Biochemist: A binder at this site has to satisfy a charged patch of lysines, arginine and aspartate while also covering tyrosines and backbone in the loops. The target is a metal-dependent transcriptional regulator from an uncultured Methanolobus species, and the design is a 73-residue helical minibinder.

The target sequence is MMLSRKAENYLKAIMTIESEKGYARIKDIAGAMNVRAPSVTEMVKRLDKEGYVSYVKYGSVNLTSKGNNVARIAENRHVHLKTLLMDIIHVPENIAEKDASVLEQQLHDVTIEKMKKYVRSRRPEL

The starting binder is MTEEAKEELQELLEELQGMVEYLRRLRAKGASPKAQKNQLKAVVESFAEVIELAKENGGSTEEAFEIMEKIVQ

In silico complex, binder last:
């Protein structure tokens, strides 16, 4: 099944929460995504069924290896787009953070990949 | 306490109860130490939230403590 940008954003949020405290609660994810808990639960159950997360009611949410890989790729995309906006176009960080997220949601994969290649040609340490 | 606060407190108490019961099940089946530790941390975090809500709204903390006592039963 093809994973949506929305689902990828959930996996990124879970990865961030795990890095901070080792586990994620539905409430933590709801806060990070700025959505209501029932919506988070619905998505997390789907991600669990498809093998991206491990979740049981009243338990924590944790990424599987499959989920972690997707989250890392999505984070890499975000970082490259934010770098383009900040370092090459000179957009302030807070705006670049928000606009990088907009670009991820709206642009086709080929456009994003070409933008990543451009960033790497200027910032090869990425 | 307001009716909205009573509903929120009741929802948090039900969640806390379910989380404690899940922790007890993990212990009973010998789940990994990491799984048990993570669930315990989540339980403690939920407990603190229940206590804060109850105190902010003049509610009782007694039920929350009763739920937590089940961890050692």
């Amino acid at each position: 099944m093809m994973l949506s940008r929305k689902a990828e954003n959930y996996l990124k949020a879970i990865m961030t929460i795990e890095s901070e405290k080792g586990y994620a609660r539905i409430k933590d994810i709801a806060g990070a995504m700025n959505v209501r808990a029932p919506s988070v639960t619905e998505m997390v159950k789907r991600l669990d069924k498809e093998g991206y997360v491990s979740y049981v009611k009243y338990g924590s949410v944790n990424l599987t290896s499959k989920g972690n890989n997707v989250a890392r790729i999505a984070e890499n995309r975000h970082v490259h787009l934010k770098t383009l906006l900040m370092d090459i176009i000179h957009v302030p960080e807070n705006i670049a953070e928000k606009d990088a997220s907009v670009l991820e949601q709206q642009l086709h994969d080929v456009t994003i990949e070409k933008m990543k290649k451009y960033v790497r040609s200027r910032r090869p340490e990425l | 306490m307001t009716e909205e606060a009573k509903e929120e407190l009741q929802e948090l108490l039900e969640e806390l109860q379910g989380m404690v019961e899940y922790l007890r099940r993990l212990r009973a089946k010998g789940a990994s130490p990491k799984a048990q530790k993570n669930q315990l941390k989540a339980v403690v975090e939920s407990f603190a939230e229940v206590i804060e809500l109850a105190k902010e709204n003049g509610g009782s903390t007694e039920e929350a403590f009763e739920i937590m006592e089940k961890i050692v039963q």

How do they fit together?

Structural biologist: Every structure and outcome here is computed, with no binding measurements behind it. Binder helix 1 lays Met19 and Tyr22 against the target loop around Tyr58. Binder helix 2 covers target Tyr23, and its Glu45 and Glu49 face target Lys21, Arg25 and Lys27.

Biochemist: How does a candidate with p.Glu45Asp and p.Glu49Trp compare with the start?

Structural biologist: It scores far below. Originally, binder Glu45 forms salt bridges with target Lys21 and Arg25 and a hydrogen bond with Tyr23, while binder Glu49 pairs with target Arg25 and Lys27. The candidate has no reliable placement. Shortening one acid and replacing the other with a bulky, neutral ring probably weakens the charge match.

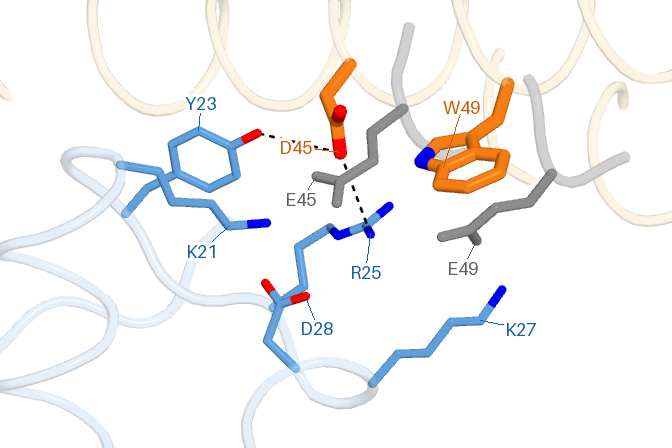
Mutations p.Glu45Asp and p.Glu49Trp near target Lys21, Arg25 and Lys27, with old side chains gray, new ones orange and target residues blue. These views use one predicted model apiece and draw its polar contacts as dashes; the text goes by what most predictions agree on, which may be fewer bonds.

Biochemist: What about p.Glu15Gln with p.Met19Leu, in helix 1?

Structural biologist: That pair is predicted to impair binding severely. Binder Met19 rests against target Tyr58, which binder Glu15 only grazes, and the model cannot settle on an arrangement after the change. Branched leucine may fit the ring less well than flexible methionine, but the lost charge could also matter.

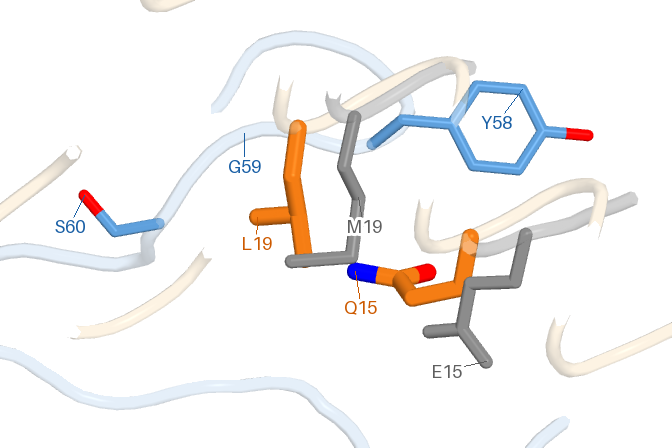
Mutations p.Met19Leu and p.Glu15Gln beside target Tyr58, Gly59 and Ser60.

Biochemist: And p.Gly18Tyr with p.Glu45Gln?

Structural biologist: This candidate is much less likely to bind, by the model, and its position is uncertain. Glutamine keeps the length of binder Glu45 but cannot form its salt bridges. Tyrosine also adds bulk where Gly18, in helix 1, just brushes target Tyr58. Either could be responsible.

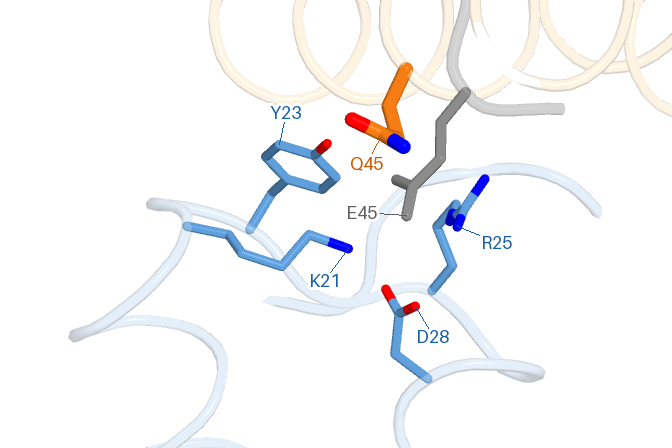
Mutation p.Glu45Gln among target Lys21, Tyr23, Arg25 and Asp28.

Biochemist: What does p.Ala42Val do?

Structural biologist: It is predicted to stabilize the complex, so it becomes the best design so far. In helix 2, Ala42 touches target Tyr23 and Arg25, whereas valine contacts just Tyr23. The contacts alone don't explain the gain, though a larger nonpolar group may cover the ring better.

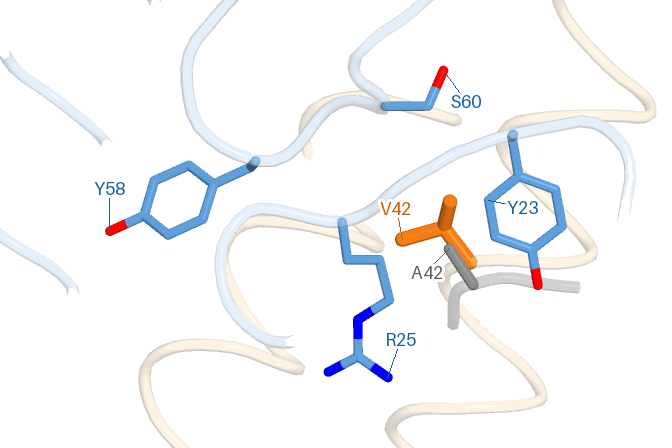
Mutation p.Ala42Val with target Tyr23, Arg25, Tyr58 and Ser60.

Biochemist: With Val42 in place, how do p.Met19Ala and p.Glu45Asp fare?

Structural biologist: They score below the best design so far. Alanine hardly reaches target Tyr58, and binder Tyr22 loses its packing on that ring too. Binder Asp45 keeps its bonds to target Lys21 and Tyr23 but lets go of Arg25. Both shortened side chains plausibly contribute.

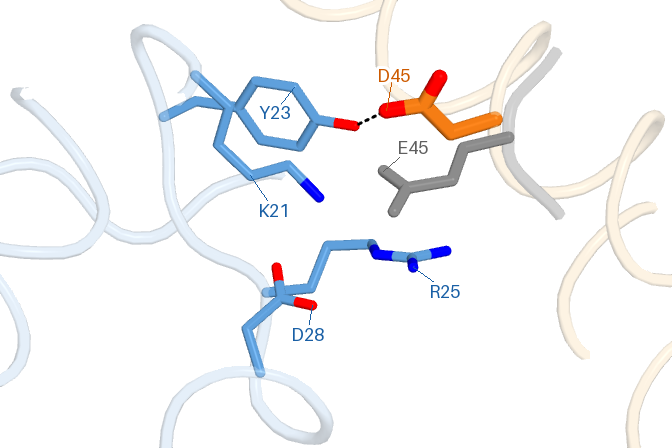
Mutation p.Glu45Asp near target Lys21, Tyr23, Arg25 and Asp28.

Biochemist: Take p.Glu14Lys and p.Tyr22Ala, both in helix 1.

Structural biologist: Together they are predicted to destabilize the complex. Binder position 14 only skims target Tyr58 with either charge. Binder Tyr22, however, lies across target Val56, Tyr58 and Gly59, while alanine merely grazes Lys57 and Tyr58. Binder Val42 gains contact with target Ser60, but the missing ring seems to outweigh that.

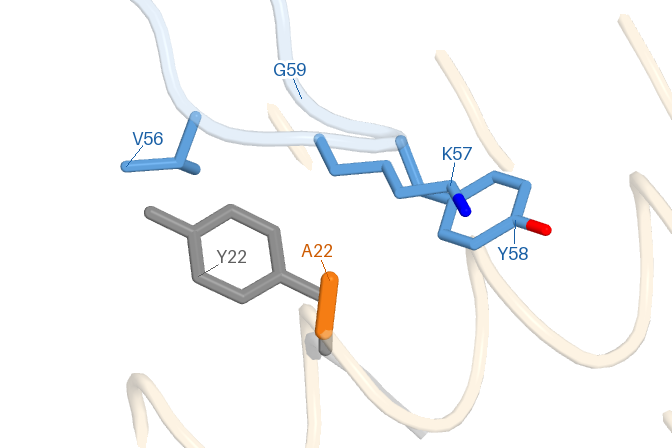
Mutation p.Tyr22Ala against target Val56, Lys57, Tyr58 and Gly59.

Biochemist: What happens with p.Val42Thr and p.Glu45Gln?

Structural biologist: The candidate falls far below the best design so far, with no trustworthy docking. Threonine puts a hydroxyl where a valine methyl faces target Tyr23, and glutamine removes the charge facing target Lys21 and Arg25. Each swap nearly preserves shape, which suggests that chemistry matters in at least one place.

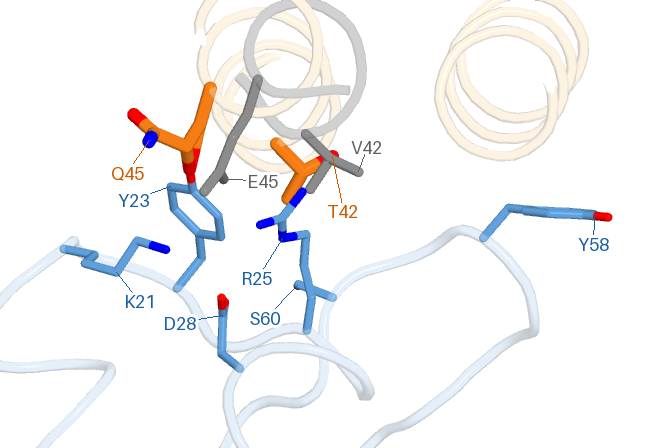
Mutations p.Glu45Gln and p.Val42Thr near target Lys21, Tyr23 and Arg25.

Biochemist: And p.Tyr22Ile alone?

Structural biologist: It is predicted to impair binding. Isoleucine still meets target Tyr58 but gives up Val56 and Gly59. Being hydrophobic is apparently not enough here, and the broad tyrosine ring probably spans the loop better.

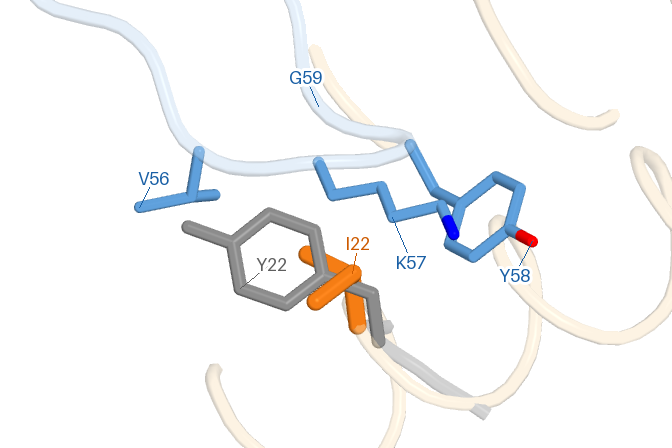
Mutation p.Tyr22Ile beside target Val56, Tyr58 and Gly59.

Biochemist: How about p.Gly18Leu with p.Tyr22His?

Structural biologist: By the model, this candidate is far less likely to bind. No dependable arrangement emerges. Histidine offers the target's Val56 to Gly59 loop a smaller, more polar ring, and leucine may crowd target Tyr58 where glycine leaves room. Their effects can't be separated.

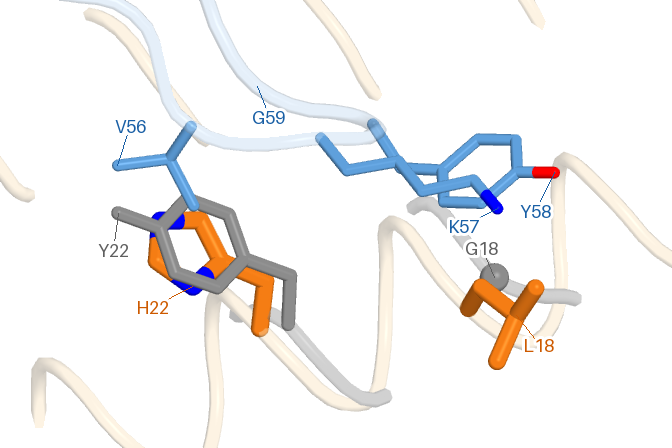
Mutations p.Tyr22His and p.Gly18Leu by target Val56, Tyr58 and Gly59.

Biochemist: In helix 2, what comes of p.Val42Glu and p.Ser46Ile?

Structural biologist: They are predicted to destabilize the complex greatly, leaving its geometry unresolved. Glutamate brings a charge to the nonpolar contact with target Tyr23, and isoleucine adds bulk where serine lightly touches target Arg25. Burying that charge or crowding the arginine could each be costly.

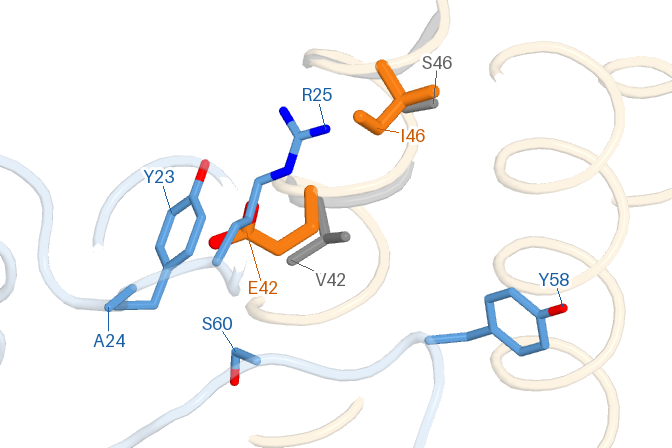
Mutations p.Val42Glu and p.Ser46Ile, overlaid on the earlier design's pose, near target Tyr23 and Arg25.

Biochemist: What about p.Lys41Asn with p.Glu69Ala?

Structural biologist: This candidate scores above the best design so far, and both mutations carry forward. In helix 2, asparagine lies against target Tyr23 as lysine does, and binder Val42 now also meets target Ser60. Position 69, in helix 3, has no persistent target contact either way. Removing a positive charge near a basic patch may help, but neither mutation is isolated.

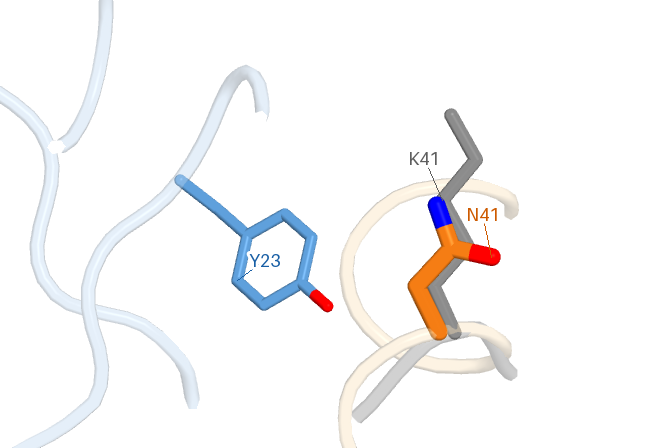
Mutation p.Lys41Asn next to target Tyr23.

Biochemist: On that background, what does p.Glu45Asp do by itself?

Structural biologist: It makes binding less likely, by the model. Aspartate keeps the salt bridges to target Lys21 and Arg25 and the hydrogen bond to Tyr23, and it avoids the like charge of target Asp28. Binder Val42 even gains contact with target Arg25. Yet binder residues 45 and 38 both stop packing against target Tyr23, so glutamate's extra methylene may help seat the helix.

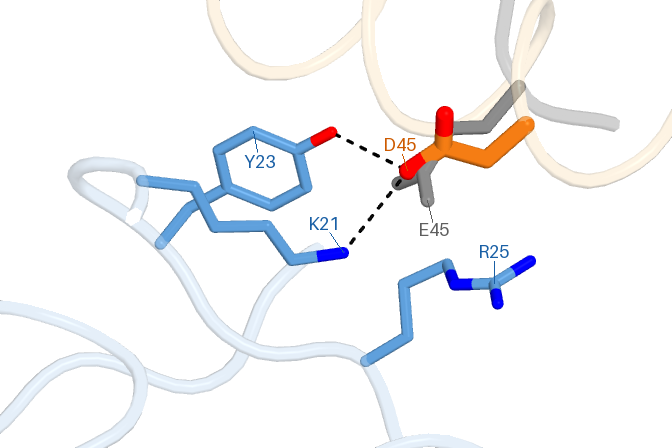
Mutation p.Glu45Asp with target Lys21, Tyr23 and Arg25.

Biochemist: And p.Gln39Ile with p.Glu49Pro?

Structural biologist: Binding is predicted to be badly impaired, and the model finds no convincing placement. Isoleucine cannot make the hydrogen bond from binder Gln39 to the backbone of target Tyr58. Proline removes the acid that pairs with target Arg25 and Lys27, and it may distort helix 2.

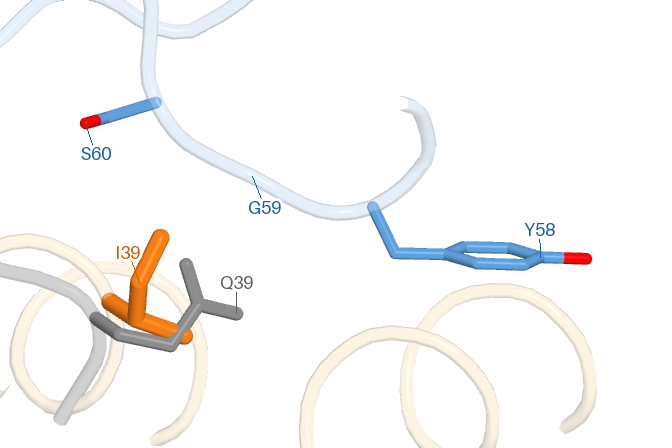
Mutation p.Gln39Ile, overlaid on the earlier design's pose, by target Tyr58, Gly59 and Ser60.

Biochemist: How do p.Gly18Tyr and p.Gln39Glu fare?

Structural biologist: They score far below the best design so far. Binder Tyr18 packs against target Lys57 and Tyr58, and binder Glu39 trades the Tyr58 backbone bond for hydrogen bonds to target Ser60. Binder Glu15 and Met19 gain contacts with this loop, while binder Tyr22 loses target Gly59. The contacts don't account for so large a drop, and a busier interface need not score higher.

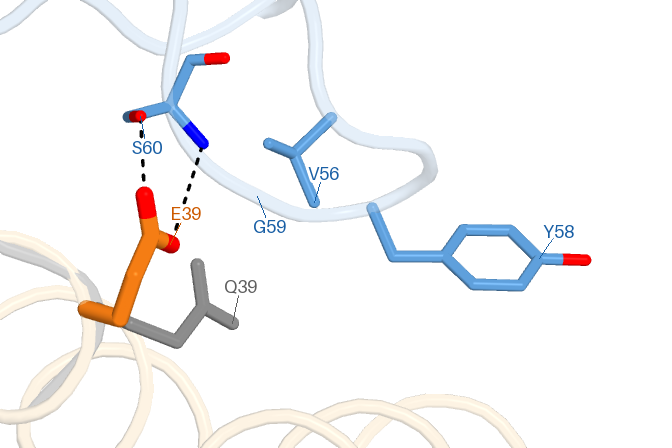
Mutation p.Gln39Glu beside target Val56, Tyr58, Gly59 and Ser60.

Biochemist: What of p.Glu15Gly with p.Glu45Asp?

Structural biologist: Strong destabilization of the complex is predicted. Binder Asp45 loses its salt bridge to target Arg25 and its packing on Tyr23, although binder Asn41, Val42 and Ser46 make new contacts with these residues. Position 15 stays marginal to target Tyr58. The drop exceeds that for aspartate alone, perhaps because glycine loosens helix 1.

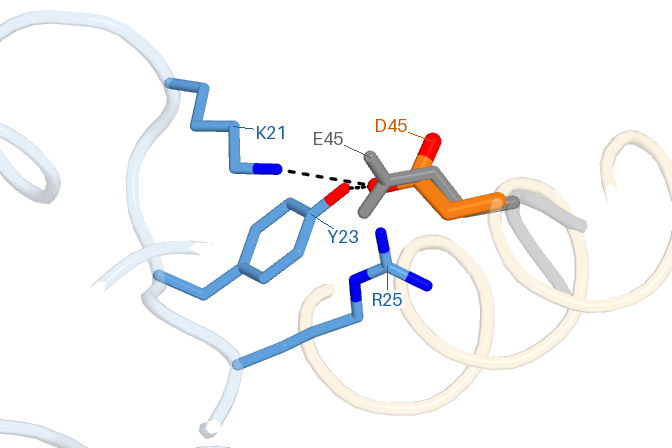
Mutation p.Glu45Asp facing target Lys21, Tyr23 and Arg25.

Biochemist: Consider p.Asn38Phe and p.Gln39Met.

Structural biologist: The model makes this candidate much less likely to bind and cannot position it with confidence. In helix 2, Asn38 sits against target Tyr23 and Gln39 bonds to the target backbone. Replacing both amides with greasy side chains probably leaves polar loop atoms without partners.

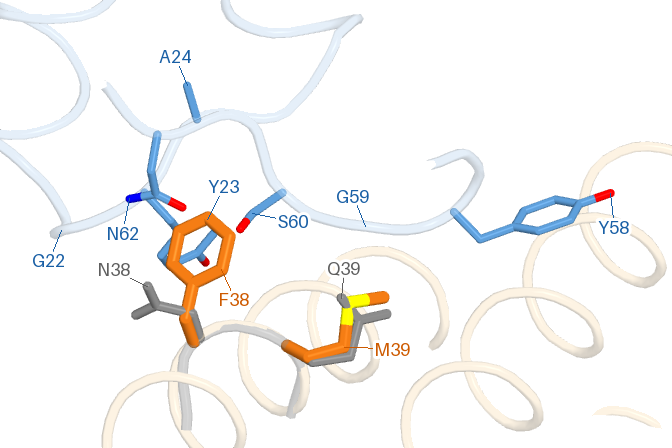
Mutations p.Asn38Phe and p.Gln39Met, overlaid on the earlier design's pose, near target Tyr23, Tyr58 and Ser60.

Biochemist: And p.Gln39Asn with p.Asn41Gly?

Structural biologist: The pair is predicted to improve binding, giving a new best design so far. Binder residue 39 moves its hydrogen bond from the backbone of target Tyr58 to that of Ser60. Binder residue 41 exchanges side-chain packing on target Tyr23 for a hydrogen bond from its own backbone. Smaller residues may let helix 2 settle closer, though the credit can't be divided.

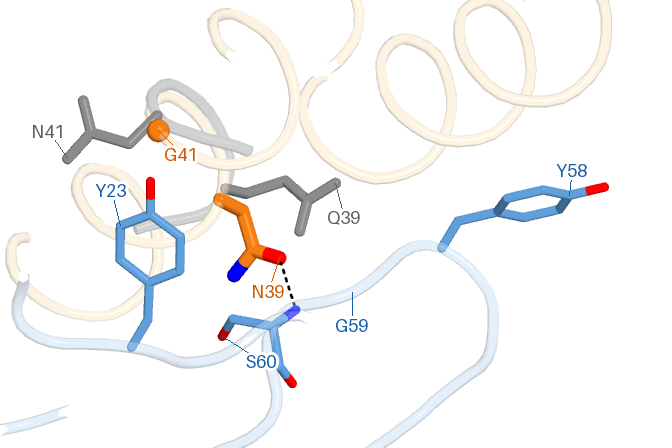
Mutations p.Gln39Asn and p.Asn41Gly with target Tyr23, Tyr58 and Ser60.

Biochemist: What happens when p.Glu45Asp and p.Phe65Arg are added?

Structural biologist: That candidate scores below the best design so far. Binder Asp45 keeps its packing but loses the salt bridge to target Arg25, and binder Val42 picks up contact with that arginine. Position 65, in helix 3, makes no lasting target contact before or after. The shorter acid is a plausible cause, though arginine could also disturb the binder's fold.

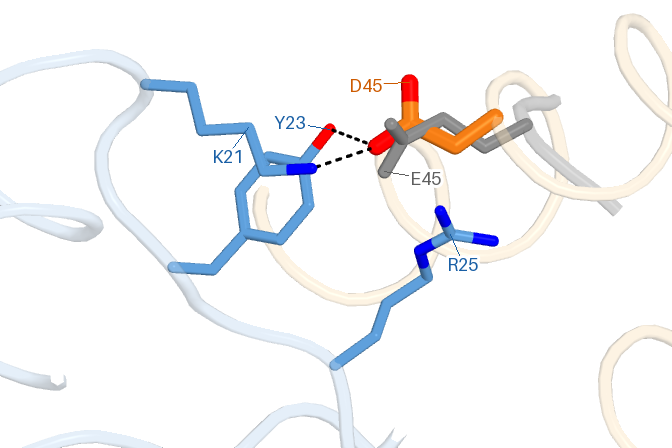
Mutation p.Glu45Asp alongside target Lys21, Tyr23 and Arg25.

Biochemist: Which design comes out best overall?

Structural biologist: The one carrying p.Gln39Asn, p.Lys41Gly, p.Ala42Val and p.Glu69Ala. It scores far above the start, and its interface is predicted with confidence.

Its sequence is MTEEAKEELQELLEELQGMVEYLRRLRAKGASPKAQKNNLGVVVESFAEVIELAKENGGSTEEAFEIMAKIVQ

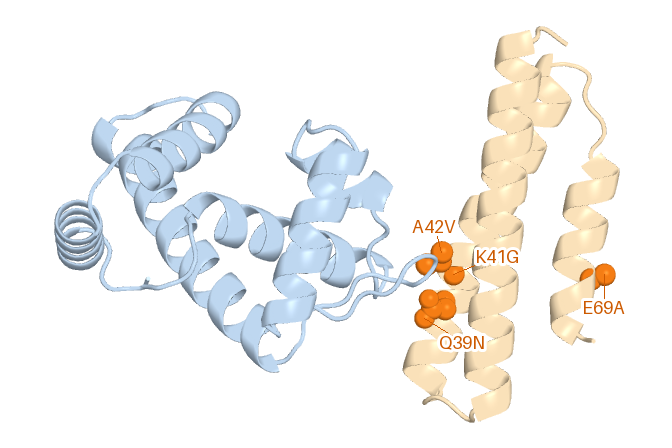
The final complex, with the target pale blue, the binder pale orange and side chains that differ from the start as orange spheres.

Biochemist: So what does this target want from a binder?

Structural biologist: The predictions favor glutamates at binder positions 45 and 49, facing target Lys21, Arg25 and Lys27. Even aspartate at 45 scores lower, while the evidence for 49 comes only from paired mutations. Against target Tyr23, they favor nonpolar Val42, with Gly41 offering a backbone hydrogen bond. Small amides suit the loops: in this design binder Asn38 bonds to target Asn62 and the Gly22 backbone, and binder Asn39 to the target Ser60 backbone. Binder Met19 and the broad ring of Tyr22 cover the loop around target Tyr58.

The predictions disfavor shortening Glu45 or replacing Tyr22 with a smaller side chain. With less certainty, since these changes come in pairs, they also argue against removing either acid's charge, adding bulk at 18, making 42 polar, or putting hydrophobic side chains at 38 and 39.